The target is a bacterial DUF1905 domain-containing protein.

Target sequence: MNNKTYEFIAEIKKVPDIDGAYIEFPYDIKQEFGKGRVKVSATFNGESYNGSLVNMGLKNEDGSICYIIGIRKDIRQKINKQVGEKIKVTIKERE

Starting nanobody, numbered sequentially along the chain: DVQLQASGGGSVQAGGSLRLSCVASQNVDRMMYMGWYRQVPGSQRERVALIFADEITYAGSVEGRFTISRDNAKNSIYLQMNNLKPEDSAVYYCRAYKGRSYWGQGTQVTVSS

The predicted pose of the binder on its target:
Amino acid sequence: MNNKTYEFIAEIKKVPDIDGAYIEFPYDIKQEFGKGRVKVSATFNGESYNGSLVNMGLKNEDGSICYIIGIRKDIRQKINKQVGEKIKVTIKERE
Amino acid sequence: DVQLQASGGGSVQAGGSLRLSCVASQNVDRMMYMGWYRQVPGSQRERVALIFADEITYAGSVEGRFTISRDNAKNSIYLQMNNLKPEDSAVYYCRAYKGRSYWGQGTQVTVSS
């Protein structure tokens, strides 16, 4: 298990056709964690969220897998941020 | 292309239960989202339940009675429907989104009073 904490700024992205949103993880989770899906403890502008870094079929510009984590509507409401806005994200692997 | 095959429909009395299945031709954990929709004749399809990453959402009319789940090993999603009501009668369709929408053929659910 990786004990590293990742901190970065990211834009809230919209899921097509539904009321859903996600954050792109700017690192390769196979390289960082040795896994293709990772359970994480996250914060979004300080608001805590337990979720997963997942492959949902997105690609980075270089063709590599773009991993994401969902950000629920209630979290977006609590931090008063919407799709298109940037937030501070922290990520740490959890069990 | 993603092919989806829905099954598990049938006729039940009000208060009964049914479990719908949807098998995908590709790994379901690589779809951006998947869900169940239903349609009665003369109306548009309405969303019933949706899985996006770790988030599950339900239509208000089925919340507490229906449960969507995913089994990655079987490339499937399911809809467990409990305490069925006549107003739940419809053709149920599964949907997957991967760059565009893919739809199953549908499975009829009929709930009699």

All structures and binding effects here were computed, not measured, and may be mistaken.

## Step 1: Arg30→Tyr and Tyr33→Ile

Both mutations fell in the binder's CDR1 loop. Arg30 only grazed target Asn55, Met56 and Gly57, whereas Tyr33 packed against target Val15, Pro16 and Ile18 and hydrogen-bonded to the Pro16 backbone.

The predicted interaction suffered badly, leaving no reliable pose, so the starting design remained the parent, the best design so far. Isoleucine lacks tyrosine's ring and hydroxyl, a plausible cause, though either mutation could have been responsible.

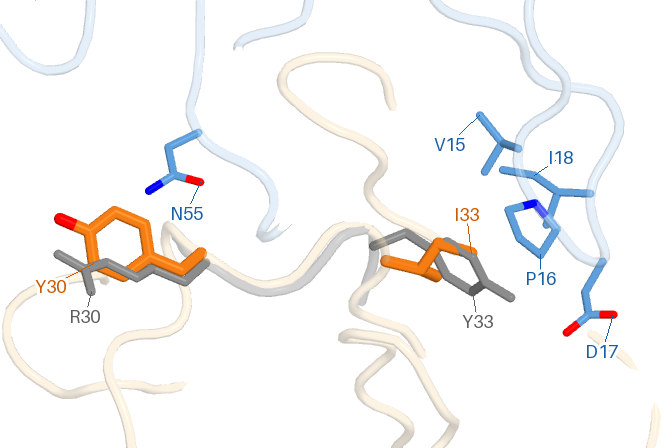
Arg30→Tyr and Tyr33→Ile near target Val15, Pro16, Ile18 and Asn55, with old side chains gray, new ones orange and target residues blue. Here and below, any dashes link polar atoms that lie close in one sampled model; the description keeps to bonds found in a majority of the models.

## Step 2: Tyr33→Asn

Here the binder's Tyr33, which lay against the target loop from Val15 to Ile18, was changed alone.

Predicted binding worsened sharply, with no dependable placement of the binder, and the parent stayed. Asparagine can form hydrogen bonds, but is probably too short and polar to cover this hydrophobic patch while reaching its backbone.

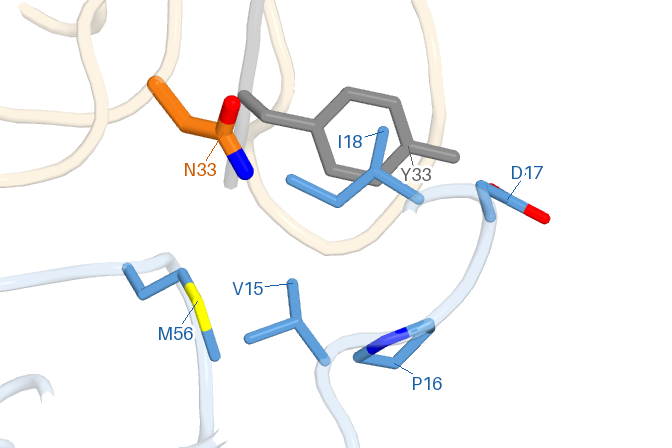
Tyr33→Asn beside target Val15, Pro16, Asp17 and Ile18.

## Step 3: Met32→Tyr and Arg95→His

Met32 in CDR1 rested on target Val15, Pro16 and Leu58. Arg95 in CDR3 formed a salt bridge with target Asp17.

After these mutations, the binder was expected to bind far more loosely. No convincing pose emerged, and both were dropped. A rigid ring may not fit where flexible methionine did, and histidine is shorter than arginine and mostly uncharged, but the two effects were not separated.

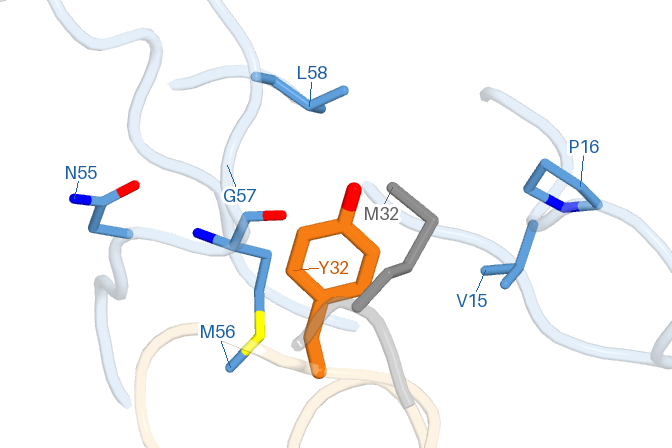
Met32→Tyr, laid onto the earlier design's pose, near target Val15, Pro16 and Leu58.

## Step 4: Tyr33→Arg and Tyr97→Leu

The binder's Tyr33 and Tyr97, the latter in CDR3, both lay against target Pro16.

When modeled, the pair appeared to impair binding severely. The pose became uncertain, and the parent was kept. Aromatic faces stack well on proline rings, and this variant gave up that option while bringing a charge to a hydrophobic patch.

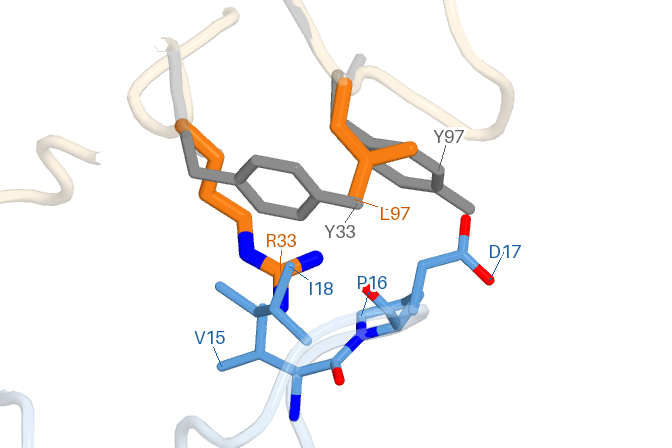
Tyr33→Arg and Tyr97→Leu, laid onto the earlier design's pose, beside target Val15 through Ile18.

## Step 5: Phe52→Gln and Asp54→Thr

In CDR2, Phe52 packed against target Val15, Ala21, Tyr22 and Ile68. Asp54 formed a salt bridge with target Arg37, touched Gly51 and hydrogen-bonded to Ser52, including its backbone.

Together these mutations worsened predicted binding and were not retained. The binder shifted: Gln52 met target Ile18, while Thr54 found no lasting partner. Binder Tyr33 gained a hydrogen bond to target Asp17, binder Lys98 reached target Met56, and framework Arg70 moved away from the like charge of target Arg37. These gains apparently could not offset losing both an aromatic anchor and a charge pair.

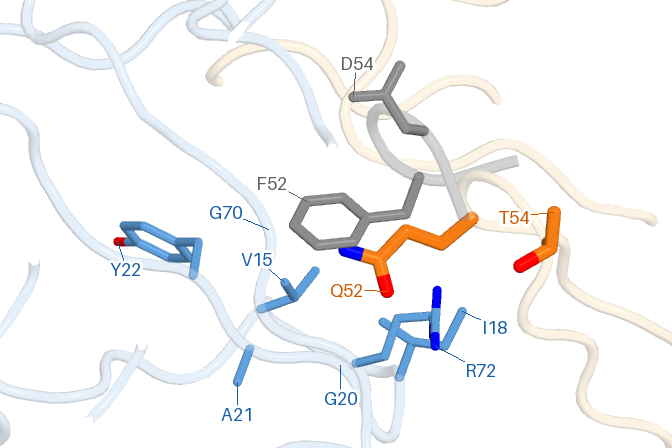
Phe52→Gln and Asp54→Thr near target Val15, Ile18, Ala21, Tyr22 and Arg72.

## Step 6: Asp29→Gln and Asp54→Ser

Asp29 in CDR1 merely brushed target Asn55 and Met56, while the binder's Asp54 engaged target Arg37 and Ser52.

Once these mutations were introduced, the design became a much weaker predicted binder, without a trustworthy pose, and was set aside. Serine cannot replace a carboxylate's charge, which may have mattered, though Gln29 could also have contributed.

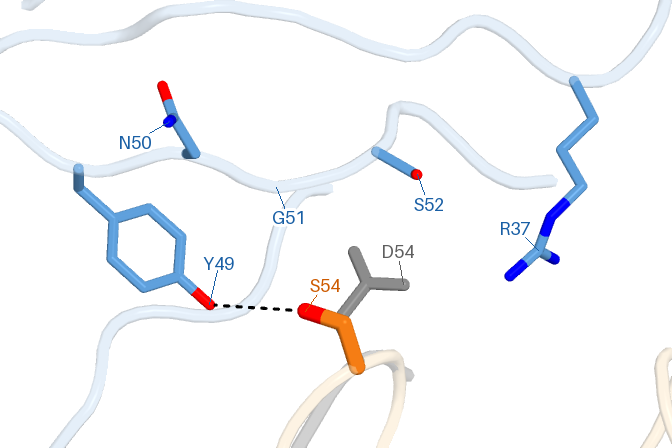
Asp54→Ser near target Arg37, Gly51 and Ser52.

## Step 7: Tyr33→Ile and Tyr97→Phe

The binder's Tyr33 covered target Val15, Pro16 and Ile18, and its Tyr97 leaned on Pro16.

The computed interaction suffered greatly, no clear pose was found, and the parent stood. Phenylalanine preserved the ring at 97, so suspicion fell mainly on Ile33, which this variant shared with step 1.

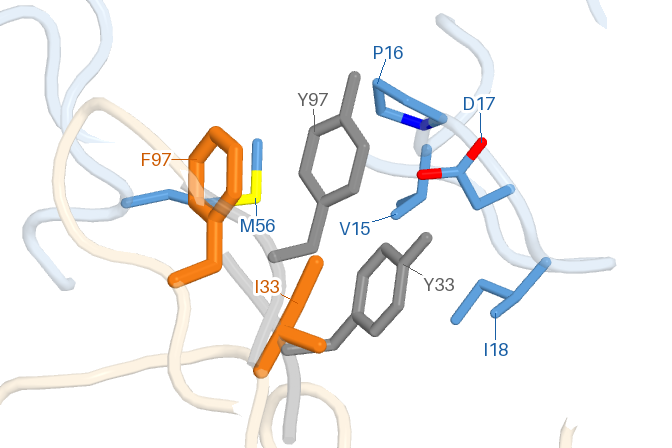
Tyr33→Ile and Tyr97→Phe beside target Val15 through Ile18.

## Step 8: Tyr33→Phe and Ser101→Asn

This pair removed the hydroxyl from the binder's Tyr33, which hydrogen-bonded to the backbone of target Pro16. It also replaced CDR3 Ser101, which scarcely reached target Asp17.

Modeled binding worsened steeply, the binder had no settled position, and neither mutation was kept. Since Ser101 was peripheral, the result suggested that a ring alone was insufficient at 33, although Asn101 could not be excluded as the cause.

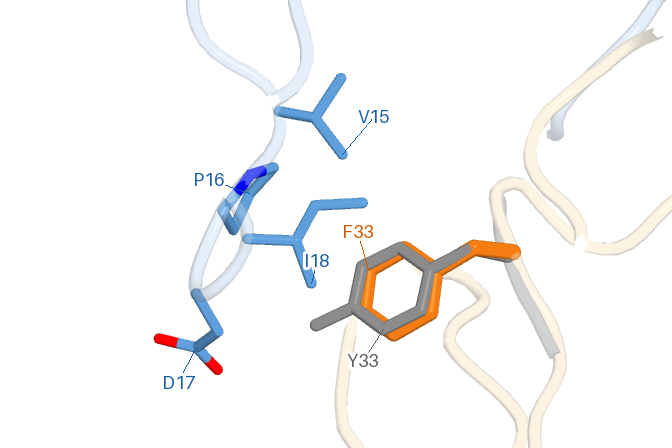
Tyr33→Phe beside target Val15 through Ile18.

## Step 9: Arg30→Thr

The binder's Arg30 made only glancing contact with the target loop at Asn55, Met56 and Gly57.

After this mutation, the binder was predicted to bind more tightly, and the variant became the parent. Thr30 formed a backbone-to-backbone hydrogen bond with target Gly57. Its side chain was not part of that bond, so the benefit was probably indirect: a compact residue may have let the loops approach more closely.

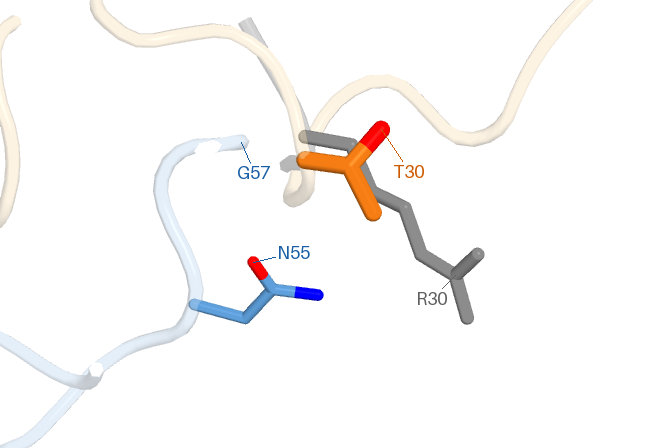
Arg30→Thr near target Asn55 and Gly57.

## Step 10: Tyr33→Phe and Tyr97→Glu

In the new parent, the binder's Tyr33 and Tyr97 still contacted target Pro16, with Tyr33 bonded to its backbone.

In the model, these mutations appeared to impair binding heavily. They yielded no credible pose and were discarded. Besides the missing hydroxyl at 33, glutamate replaced a ring with a negative charge that target Asp17 might repel.

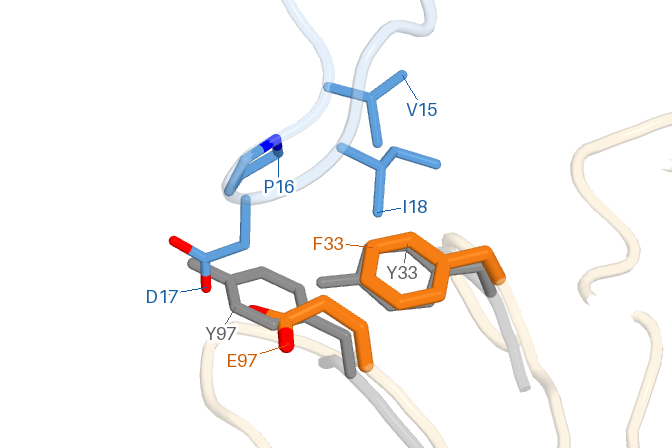
Tyr33→Phe and Tyr97→Glu beside target Val15 through Ile18.

## Step 11: Asp54→Thr and Lys98→Asp

The binder's Asp54 still paired with target Arg37 and hydrogen-bonded to target Ser52. Lys98 in CDR3 had no consistent partner on the target.

This combination greatly worsened predicted binding and left the pose unresolved, so the parent was unchanged. Losing the acid at 54 was again a possible cause, but reversing the charge at 98 could also have disturbed CDR3.

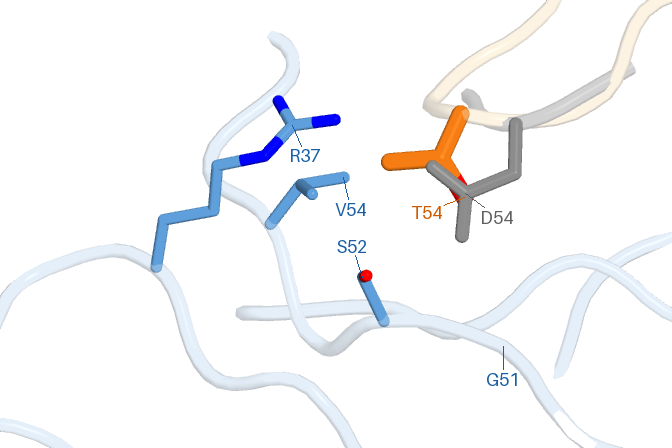
Asp54→Thr near target Arg37, Gly51 and Ser52.

## Step 12: Ala53→Met and Arg95→His

Ala53 in CDR2 lay just within reach of target Arg37, Val54 and Met56. The binder's Arg95 held its salt bridge to target Asp17.

With both introduced, the design became a tighter predicted binder and took over as parent. Met53 packed against target Ile68, while His95 made no persistent contact. Binder Phe52 traded target Ile68 for Ile18 and Gly20, and binder Met32 gained target Met56. Binder Asp54 lost its links to target Arg37 and the Ser52 backbone.

Added hydrophobic packing may have outweighed the lost salt bridges, although neither mutation was tested alone. Since His95 was tolerated here, Tyr32 became the likelier cause of the result in step 3.

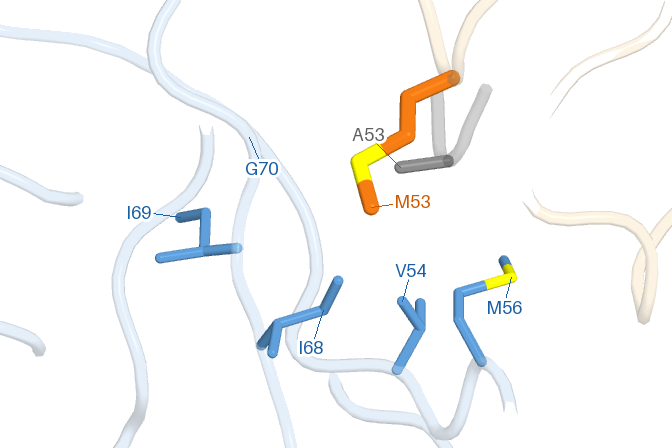
Ala53→Met near target Val54, Met56, Ile68 and Gly70.

## Step 13: Phe52→Thr and Tyr97→Arg

The binder's Phe52 now sat against target Val15, Ile18, Gly20 and Ala21, and its Tyr97 remained on Pro16.

The predicted interaction suffered severely, with no well-defined pose, and the parent was retained. Threonine probably covered too little of the hydrophobic surface, and arginine may have been a poor partner for proline.

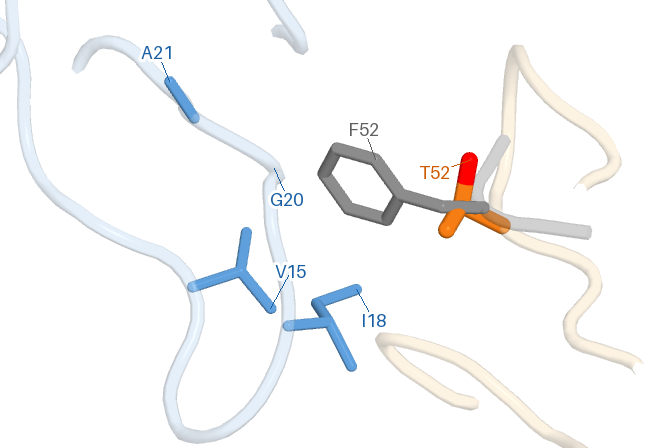
Phe52→Thr beside target Val15, Ile18, Gly20 and Ala21.

## Step 14: Met31→Ile and Leu50→Val

Met31 in CDR1 lightly touched target Met56, and Leu50 in CDR2 packed against target Ile18.

Computed binding improved, and both mutations passed into the next parent. Ile31 and Val50 kept the same contacts as their predecessors, while binder Asp54 gained packing against target Arg72. The contacts did little to explain the gain, though the β-branched side chains may have steadied the loops.

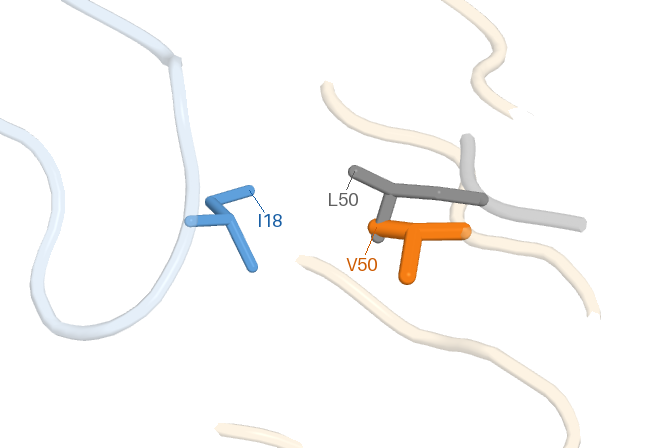
Leu50→Val beside target Ile18.

## Step 15: Ile31→Phe and Tyr97→Gly

The binder's Ile31 only skimmed target Met56, while its Tyr97 rested on target Pro16.

After these mutations, the binder was expected to bind much more loosely. It could not be placed reliably, and the parent stayed. Glycine offers no side chain to proline and may have loosened CDR3, while Phe31 might have crowded CDR1.

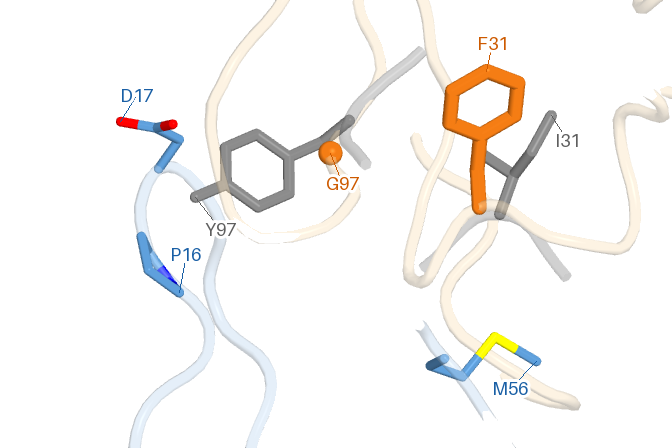
Ile31→Phe and Tyr97→Gly near target Pro16, Asp17 and Met56.

## Step 16: Phe52→Met and Tyr97→Ile

Both mutations exchanged a binder ring for a nonaromatic hydrophobic side chain. Phe52 had contacted target Val15, Ile18, Gly20 and Ala21, and Tyr97 had contacted target Pro16.

As modeled, the pair appeared to impair binding greatly and was not adopted. In a shifted pose, Met52 kept only target Val15 and Gly20, while Ile97 touched target Pro16 and Ile18. Binder Met53 reached target Tyr22, binder Asp54 regained its salt bridge with target Arg37, and binder Glu55 hydrogen-bonded to target Tyr49.

However, binder Tyr33 lost target Val15 and its bond to the Pro16 backbone, and binder Asp29 lost a backbone hydrogen bond with target Arg37. Hydrophobicity alone seemed insufficient, perhaps because the rings helped hold the binder in register.

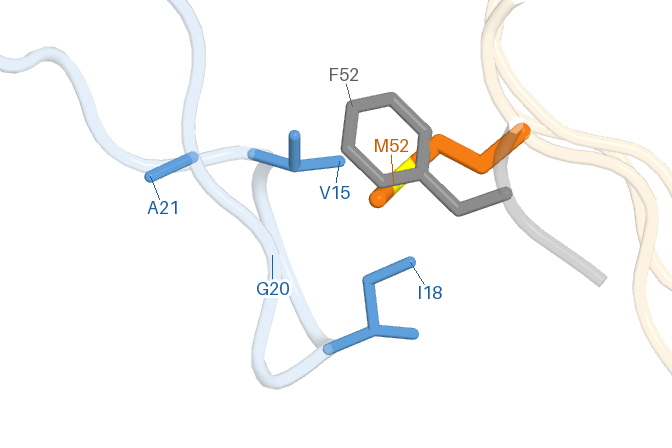
Phe52→Met beside target Val15, Ile18, Gly20 and Ala21.

## Step 17: Thr30→Phe and Glu55→Lys

By now, the binder's Thr30 only brushed target Asn55 and Met56. Glu55 in CDR2 packed against target Arg72 and hydrogen-bonded to the backbone of target Lys73.

Once these were introduced, the design became a far weaker predicted binder with no secure pose, and both were rejected. Lysine brought a positive charge toward a basic patch, where repulsion was plausible. Phenylalanine also returned bulk to position 30.

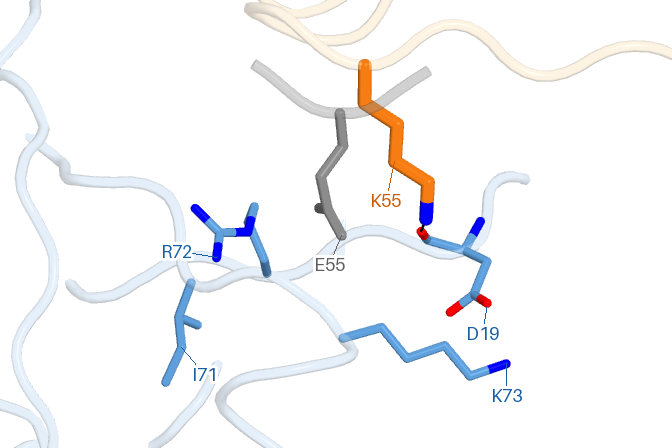
Glu55→Lys near target Asp19, Ile71, Arg72 and Lys73.

## The final design and what the target favors

The best design came from step 14 and carried Arg30→Thr, Met31→Ile, Leu50→Val, Ala53→Met and Arg95→His. Its interface was modeled with confidence, and its predicted binding was far better than that of the start.

Final sequence: DVQLQASGGGSVQAGGSLRLSCVASQNVDTIMYMGWYRQVPGSQRERVAVIFMDEITYAGSVEGRFTISRDNAKNSIYLQMNNLKPEDSAVYYCHAYKGRSYWGQGTQVTVSS

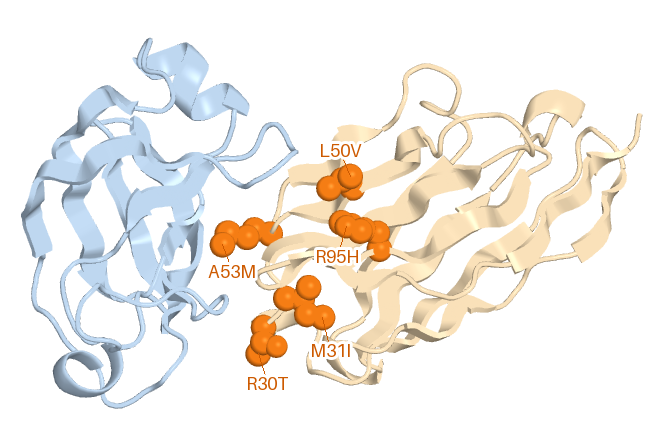
The final complex, with the target pale blue, the binder pale orange and side chains that differ from the start shown as orange spheres.

The predictions favored aromatic cover for the target's Val15 to Ala21 stretch, supplied by binder Tyr33, Phe52 and Tyr97, with Val50 against target Ile18. Tyr33 offered both a ring and a hydrogen bond to the target backbone. Every variant replacing one of these rings fared worse, though only position 33 was changed alone.

Flexible hydrophobic side chains suited the neighboring surface: binder Met32 lay on target Val15, Met56 and Leu58, and binder Met53 on target Met56, Ile68 and Gly70. A compact residue was favored at binder position 30, next to Asp29, which packed and hydrogen-bonded with target Arg37.

Acidic residues suited the basic edge. Binder Asp54 ended up hydrogen-bonded to target Tyr49 and salt-bridged to target Arg72, while binder Glu55 engaged target Arg72 and Lys73. The original salt bridges to target Asp17 and Arg37 proved dispensable in the models.

Above all, the predictions argued against replacing the binder's Tyr33. On the less certain evidence of paired mutations, they also disfavored losing the rings at binder positions 52 and 97, adding rings at 30 to 32, and removing or reversing the negative charges at 54 and 55.